Side-chain substitutions in a minibinder against Thermus Cas2

The target is the CRISPR-associated endonuclease Cas2 from Thermus.

Target sequence: MRIVVSYDIPDDTRRLKMAALLKSYGERVQLSVFEAELNPYQLKNMLGKIRELMEPEDSVRVYLLGKDWKKRTLTLGRAAPLSFPEDDVI

Starting binder sequence: MSEEERRERRRALEREMQRLARALREMYKEDLKERGVSPEEASAAAERAFRELMSLLRSIGAKLLS

All structures and effects on binding described here are computed predictions, and none has been tested by experiment.

Trial 1 makes the substitution L53S in the binder's second helix, and it comes out behind the starting design in the prediction. Neither version can be placed on the target with confidence, so contacts cannot explain the difference. Serine is smaller, more polar and less favorable in a helix than leucine, any of which might matter. The starting design remains the current lead, the best variant so far and the one on which the next trial is built.

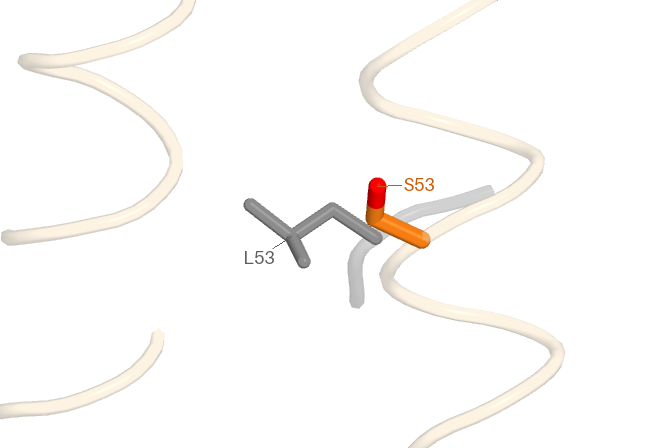
L53S, with the old binder laid onto the new pose and no target residue near enough to draw; close-ups show the old side chain in gray, the new one in orange and target residues in blue. These views use one predicted model apiece and draw its polar contacts as dashes; the text follows the consensus of the predictions, so the two can differ.

Trial 2, Y28N in the binder's first helix, is predicted to weaken binding. A broad aromatic ring gives way to a short polar amide, but the binding arrangement is again uncertain on both sides, so no particular lost contact can be blamed. Y28 stays.

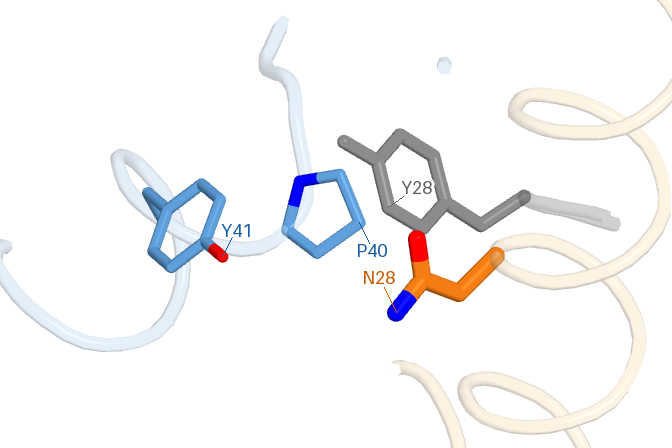
Y28N, shown with target residues P40 and Y41.

Trial 3 introduces L20W in the first helix and is predicted to stabilize the complex greatly. The binder now takes up a well-defined position, with W20 lying against target L43, L47, V62 and L64 and hydrogen bonding to the backbone of V62. Tryptophan probably suits this spot because it combines a wide nonpolar face with a ring NH that can donate a hydrogen bond, which leucine cannot do. This variant becomes the current lead.

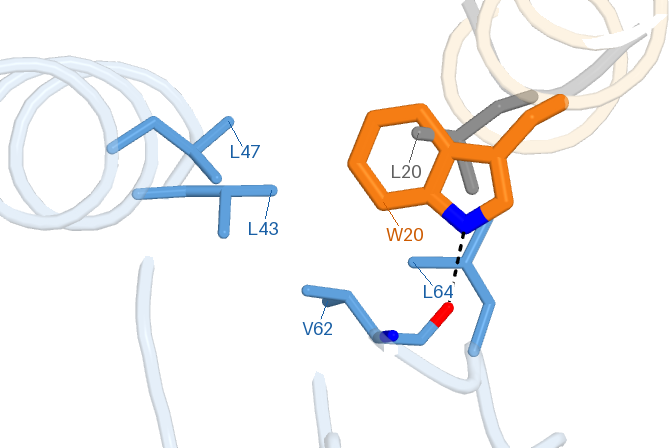
L20W, shown with target residues L43, L47, V62 and L64.

In trial 4, E34P in the first helix comes out far behind in the prediction. Binder E34 rests against target K67 and forms a salt bridge with it, whereas the proline variant has no reliable placement. Proline removes the negative charge and also lacks the backbone NH used in helical hydrogen bonding, so either a lost charge pair or a disturbed helix could be responsible. The substitution is dropped.

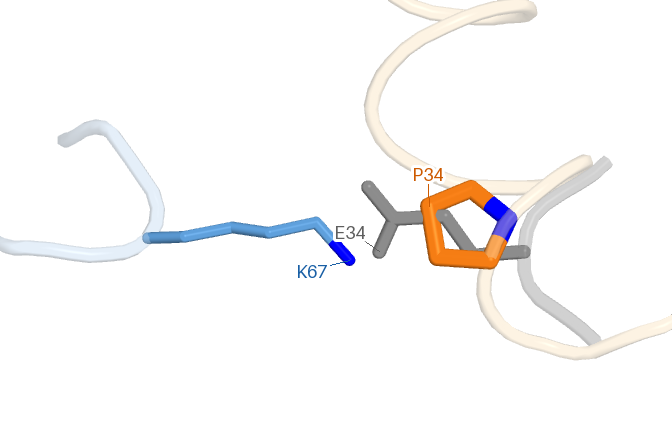
E34P, laid onto the earlier design's pose, with target residue K67.

Trial 5 tests Y28W in the first helix, and predicted binding is about unchanged. The tyrosine sits against target P40, and the tryptophan keeps that contact while also reaching target M1 and N39. Either aromatic ring seems adequate here, and touching more of the target does not necessarily improve a design. The current lead keeps Y28.

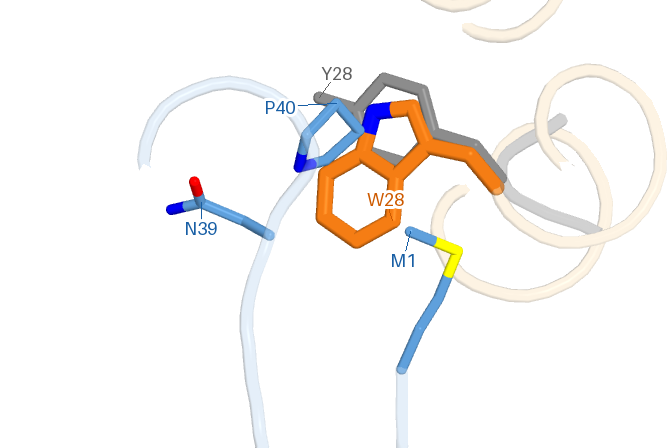
Y28W, shown with target residues M1, N39 and P40.

Trial 6, S59E in the second helix, comes out level with the current lead in the prediction. A hydrogen bond from the serine to target R51 is exchanged for a salt bridge to the same arginine. A charge pair may look like an upgrade, but the cost of drawing charged groups out of water and ordering a longer side chain may cancel the benefit. S59 is retained.

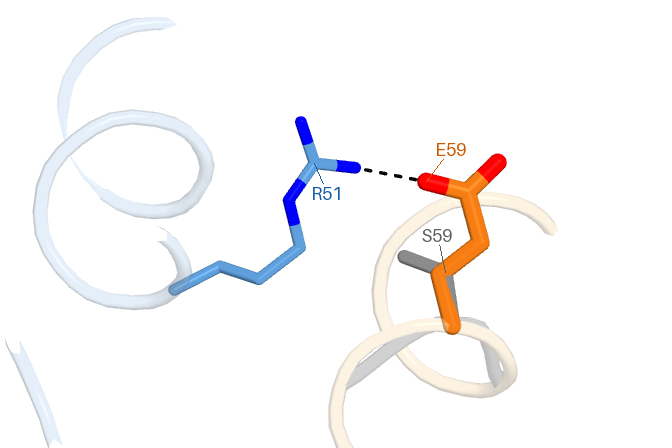
S59E, shown with target residue R51.

Trial 7 makes R48A in the second helix, with little effect on predicted binding. Binder R48 only grazes target Y41, and the alanine has no consistent contact with the target. Since a long, charged side chain can be removed at no evident cost, this position probably contributes little to the interface. The current lead is unchanged.

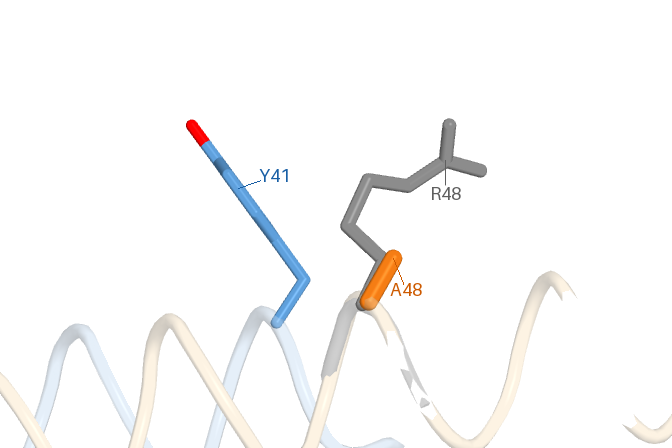
R48A, shown with target residue Y41.

In trial 8, D31E in the first helix is predicted to strengthen binding. The aspartate forms a salt bridge with target K67. Glutamate, longer by one methylene group, instead lies against target M1 and hydrogen bonds to its backbone, although this brings it near the like charge of target E37. The new contacts appear to outweigh both that repulsion and the lost salt bridge. E31 joins W20 in the current lead.

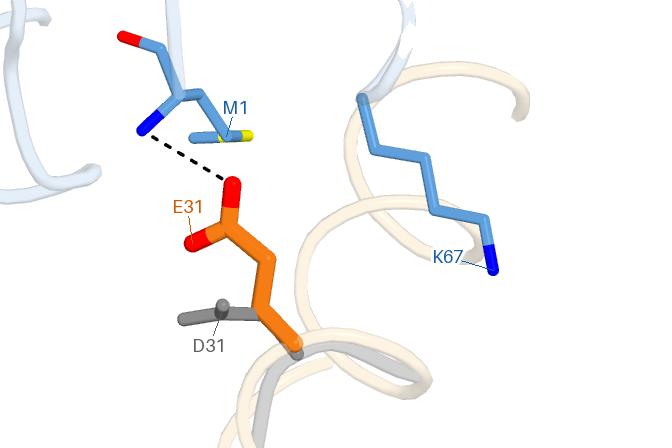
D31E, shown with target residues M1 and K67.

Trial 9 places L24K in the first helix and is predicted to destabilize the complex severely. Binder L24 sits among target M1, P40, L43 and L64, all nonpolar, and with lysine there the binder's position becomes uncertain. The likely reason is the cost of burying a charge where no opposite charge can compensate for it. L24 stays.

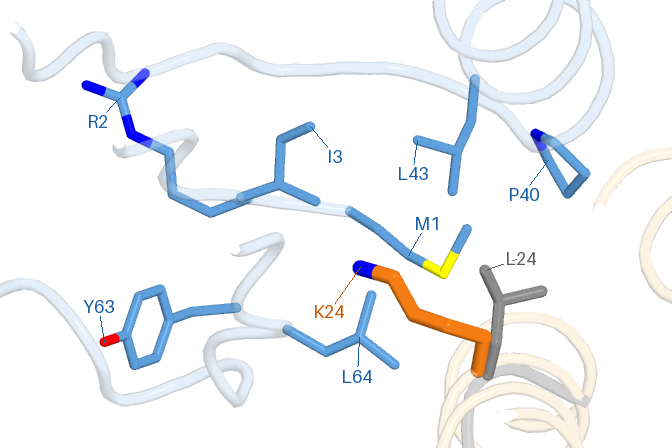
L24K, laid onto the earlier design's pose, with target residues including M1, P40, L43 and L64.

Trial 10, L53H in the second helix, falls far behind in the prediction. Binder L53 leans on target K44, a residue whose long hydrocarbon stem can serve as a nonpolar surface despite its charged tip. The histidine variant cannot be placed reliably. Its rigid, polar ring may fit poorly where leucine's nonpolar branches sit, and the substitution is not kept.

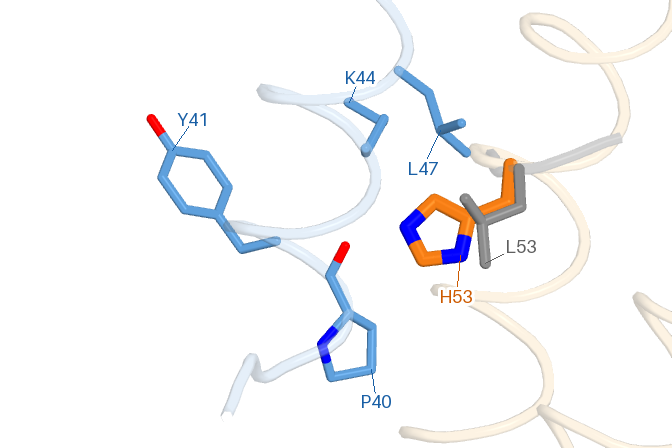
L53H, laid onto the earlier design's pose, with target residues P40, Y41, K44 and L47.

Trial 11 tests L24W in the first helix, and the predicted stability of the complex hardly moves. Like leucine, tryptophan touches target M1, P40, L43 and L64, but contacts shift elsewhere. Binder L53 moves from target K44 to L43, and binder K63 comes against target R51, while binder W20 and A49 lose touch with target L47 and P40, respectively. The interface seems to accommodate the larger hydrophobic group with gains and losses that roughly cancel. The current lead keeps L24.

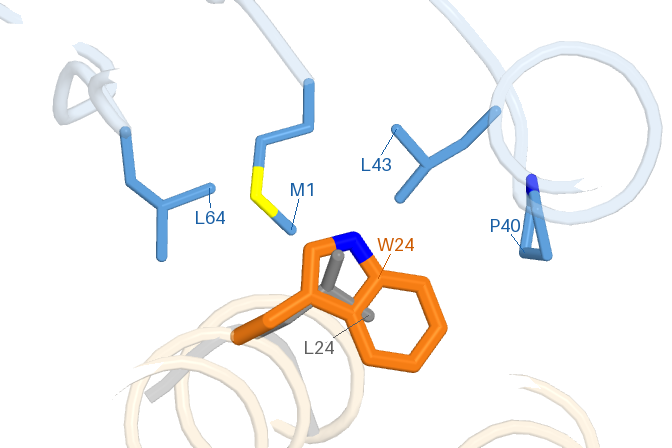
L24W, shown with target residues M1, P40, L43 and L64.

In trial 12, L24T at the same position is predicted to weaken binding. Of leucine's partners, threonine reaches only target M1. Binder W20 also loses target L64, and binder L53 loses target K44. Taken with the lysine and tryptophan variants, this suggests that position 24 needs a hydrophobic side chain of about leucine's size or more. Threonine is set aside.

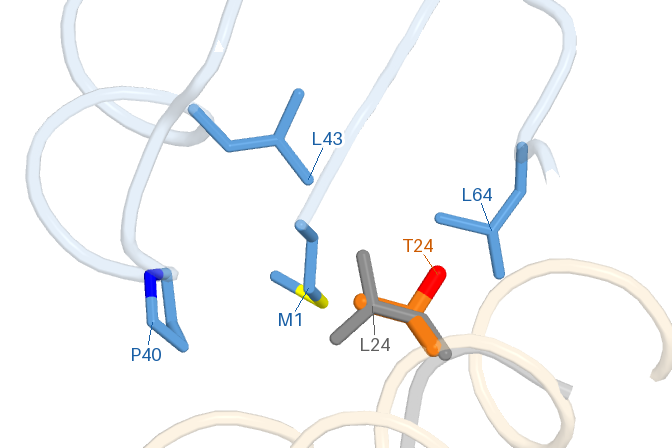
L24T, shown with target residues M1, P40, L43 and L64.

Trial 13 makes E34P in the binder that now carries E31, and it is predicted to destabilize the complex greatly. Binder E34 still pairs with target K67 in the current lead, and proline once more leaves the binder without a dependable placement. The gain at position 31 evidently does not make up for the lost charge or a possible distortion of the helix. E34 stays.

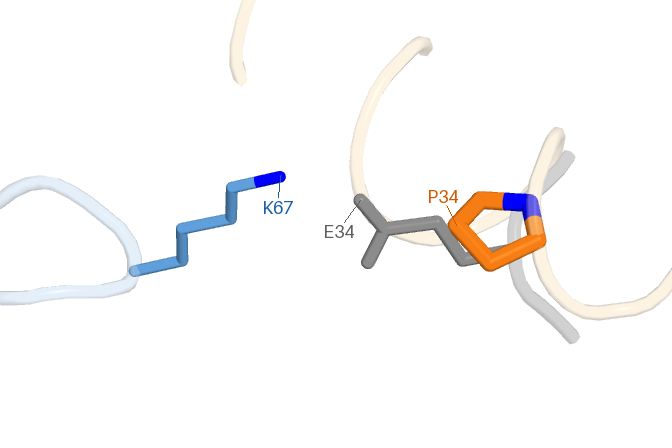
E34P in the E31 binder, laid onto the earlier design's pose, with target residue K67.

Trial 14, L56V in the second helix, comes out ahead in the prediction. Leucine contacts target K44, L47 and G48, and valine keeps K44 and L47. Elsewhere, binder L53 gains contact with target L43, the backbone of binder S59 hydrogen bonds to target R51, and binder K63 settles against that arginine. A plausible reading is that the shorter side chain lets the helix seat more closely, so the benefit appears at its neighbors. The current lead now carries W20, E31 and V56.

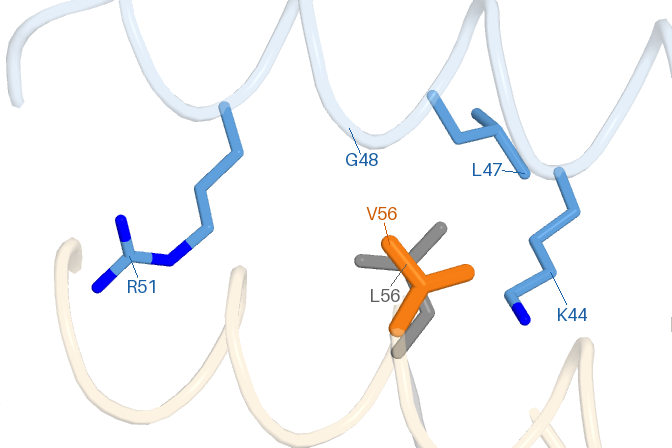
L56V, shown with target residues K44, L47, G48 and R51.

Trial 15 introduces K63Y near the end of the second helix and is predicted to weaken binding. The lysine lies along target R51 and hydrogen bonds to the backbone of target R51, E52 and M54, where a target helix ends. Tyrosine instead contacts target E55 and P56, with a hydrogen bond to E55, and the backbone bond from binder S59 to target R51 is lost. Binder L24 picks up target P40, but to no net advantage. Lysine's positive tip is probably the better match for the free carbonyl oxygens at a helix end, and K63 is kept.

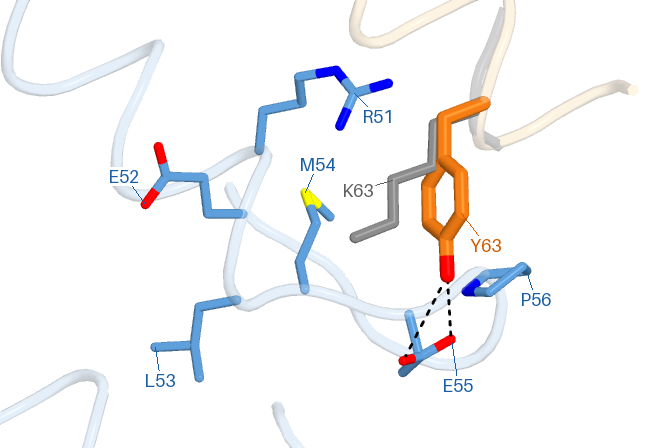
K63Y, shown with target residues R51 through P56.

With W20I in the first helix, trial 16 comes out far behind in the prediction. In the current lead, W20 contacts target L43, V62 and L64 and hydrogen bonds to the V62 backbone, whereas isoleucine touches only L64. Binder Y28 also loses target M1, and binder L53 loses target L43 and K44, although binder L24 gains target P40. Both leucine and isoleucine fare much worse than tryptophan here, which suggests that hydrophobic character is not enough without the large ring, its hydrogen bond, or both. W20 stays.

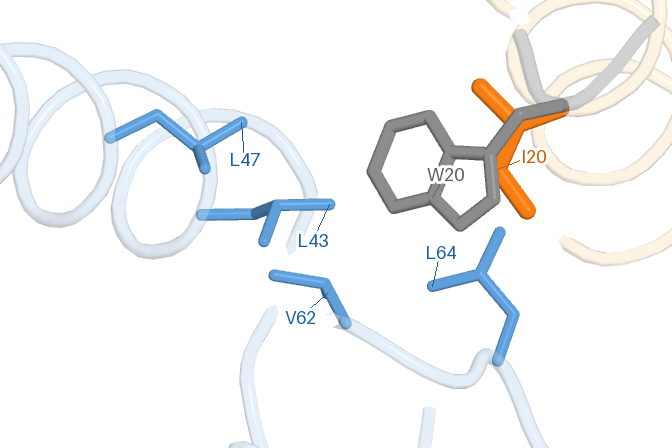
W20I, shown with target residues L43, L47, V62 and L64.

Trial 17 makes V56G in the second helix and is predicted to weaken binding sharply. Valine's contacts with target K44 and L47 disappear, and glycine makes no lasting ones of its own, while binder L24 again gains target P40. Glycine likely leaves a gap and may loosen the helix too. Position 56 thus appears to have a preferred size, with leucine somewhat large and glycine much too small. The current lead keeps V56.

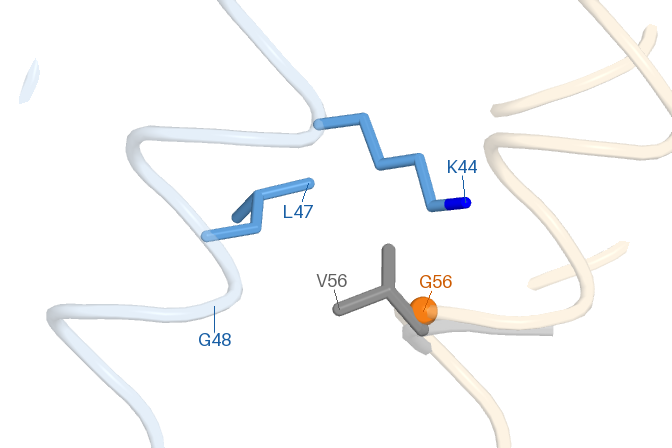
V56G, shown with target residues K44, L47 and G48.

In trial 18, L64Y in the binder's second helix is predicted to destabilize the complex greatly. Binder L64 rests on target M54 and P56. Tyrosine keeps both and adds target E55, including a hydrogen bond to its backbone. Binder L24 gains target P40, while binder K63 loses its bond to the backbone of target E52. The bulkier ring may disturb the neighboring lysine, but the contacts do not account for so large a setback. The leucine is retained.

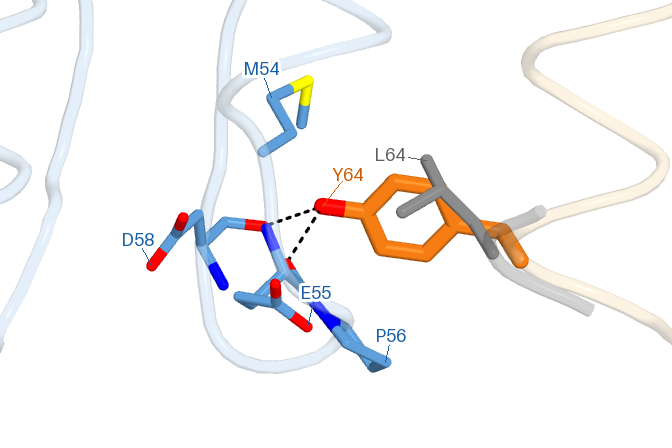
Binder L64Y, shown with target residues M54, E55, P56 and D58.

Trial 19, E31K in the first helix, comes out behind in the prediction. Reversing the charge removes the repulsion with target E37, but lysine only brushes target M1 and E37, and the hydrogen bond to the M1 backbone is gone. Binder L24 gains target P40 here as well. Since glutamate does better than both aspartate and lysine, the position seems to reward a hydrogen bond acceptor long enough to reach that backbone. E31 stays.

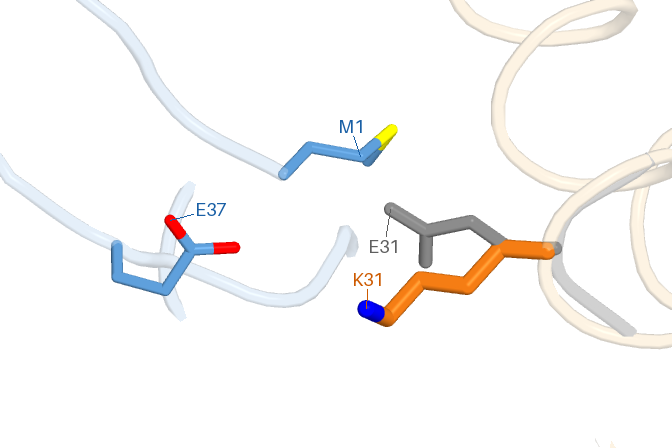
E31K, shown with target residues M1 and E37.

The best design of the series carries L20W, D31E and L56V. It comes out far ahead of the starting design in the prediction, and its interface is modeled with confidence.

Final binder sequence: MSEEERRERRRALEREMQRWARALREMYKEELKERGVSPEEASAAAERAFRELMSVLRSIGAKLLS

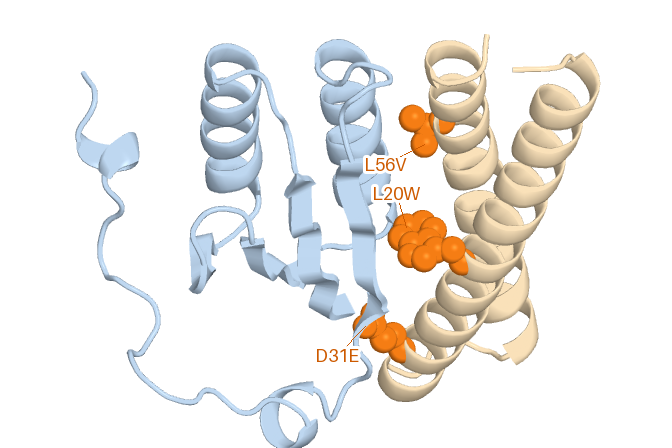
The whole final complex, with the target in pale blue, the binder in pale orange and the side chains that differ from the start as orange spheres.

The predictions favor a binder that covers the target's nonpolar surface around L43, L47, V62 and L64, extending to M1 and P40. On the binder's first helix, this calls for tryptophan at position 20, where it also hydrogen bonds to the target backbone, a sizable hydrophobic residue such as leucine or tryptophan at 24, and an aromatic ring at 28. On the second helix, the preferred residues among those tried are leucine at 53, a compact valine at 56 and leucine at 64. Binder M27, A49, E52 and I60 also contact the target in the final model, but their preferences are untested.

Around this core, the predictions favor polar side chains with the reach and chemistry to meet specific partners: glutamate at binder position 31 for the backbone of target M1, glutamate at 34 for target K67, and lysine at 63 for the backbone of target R51, E52 and M54. Binder position 59 can meet target R51 with either serine or glutamate, and binder position 48 does about as well with alanine as with arginine. The choices to avoid in the binder are leucine or isoleucine at 20, charged or small polar residues at 24, asparagine at 28, lysine at 31, proline at 34, polar residues at 53, glycine at 56, and tyrosine at 63 or 64.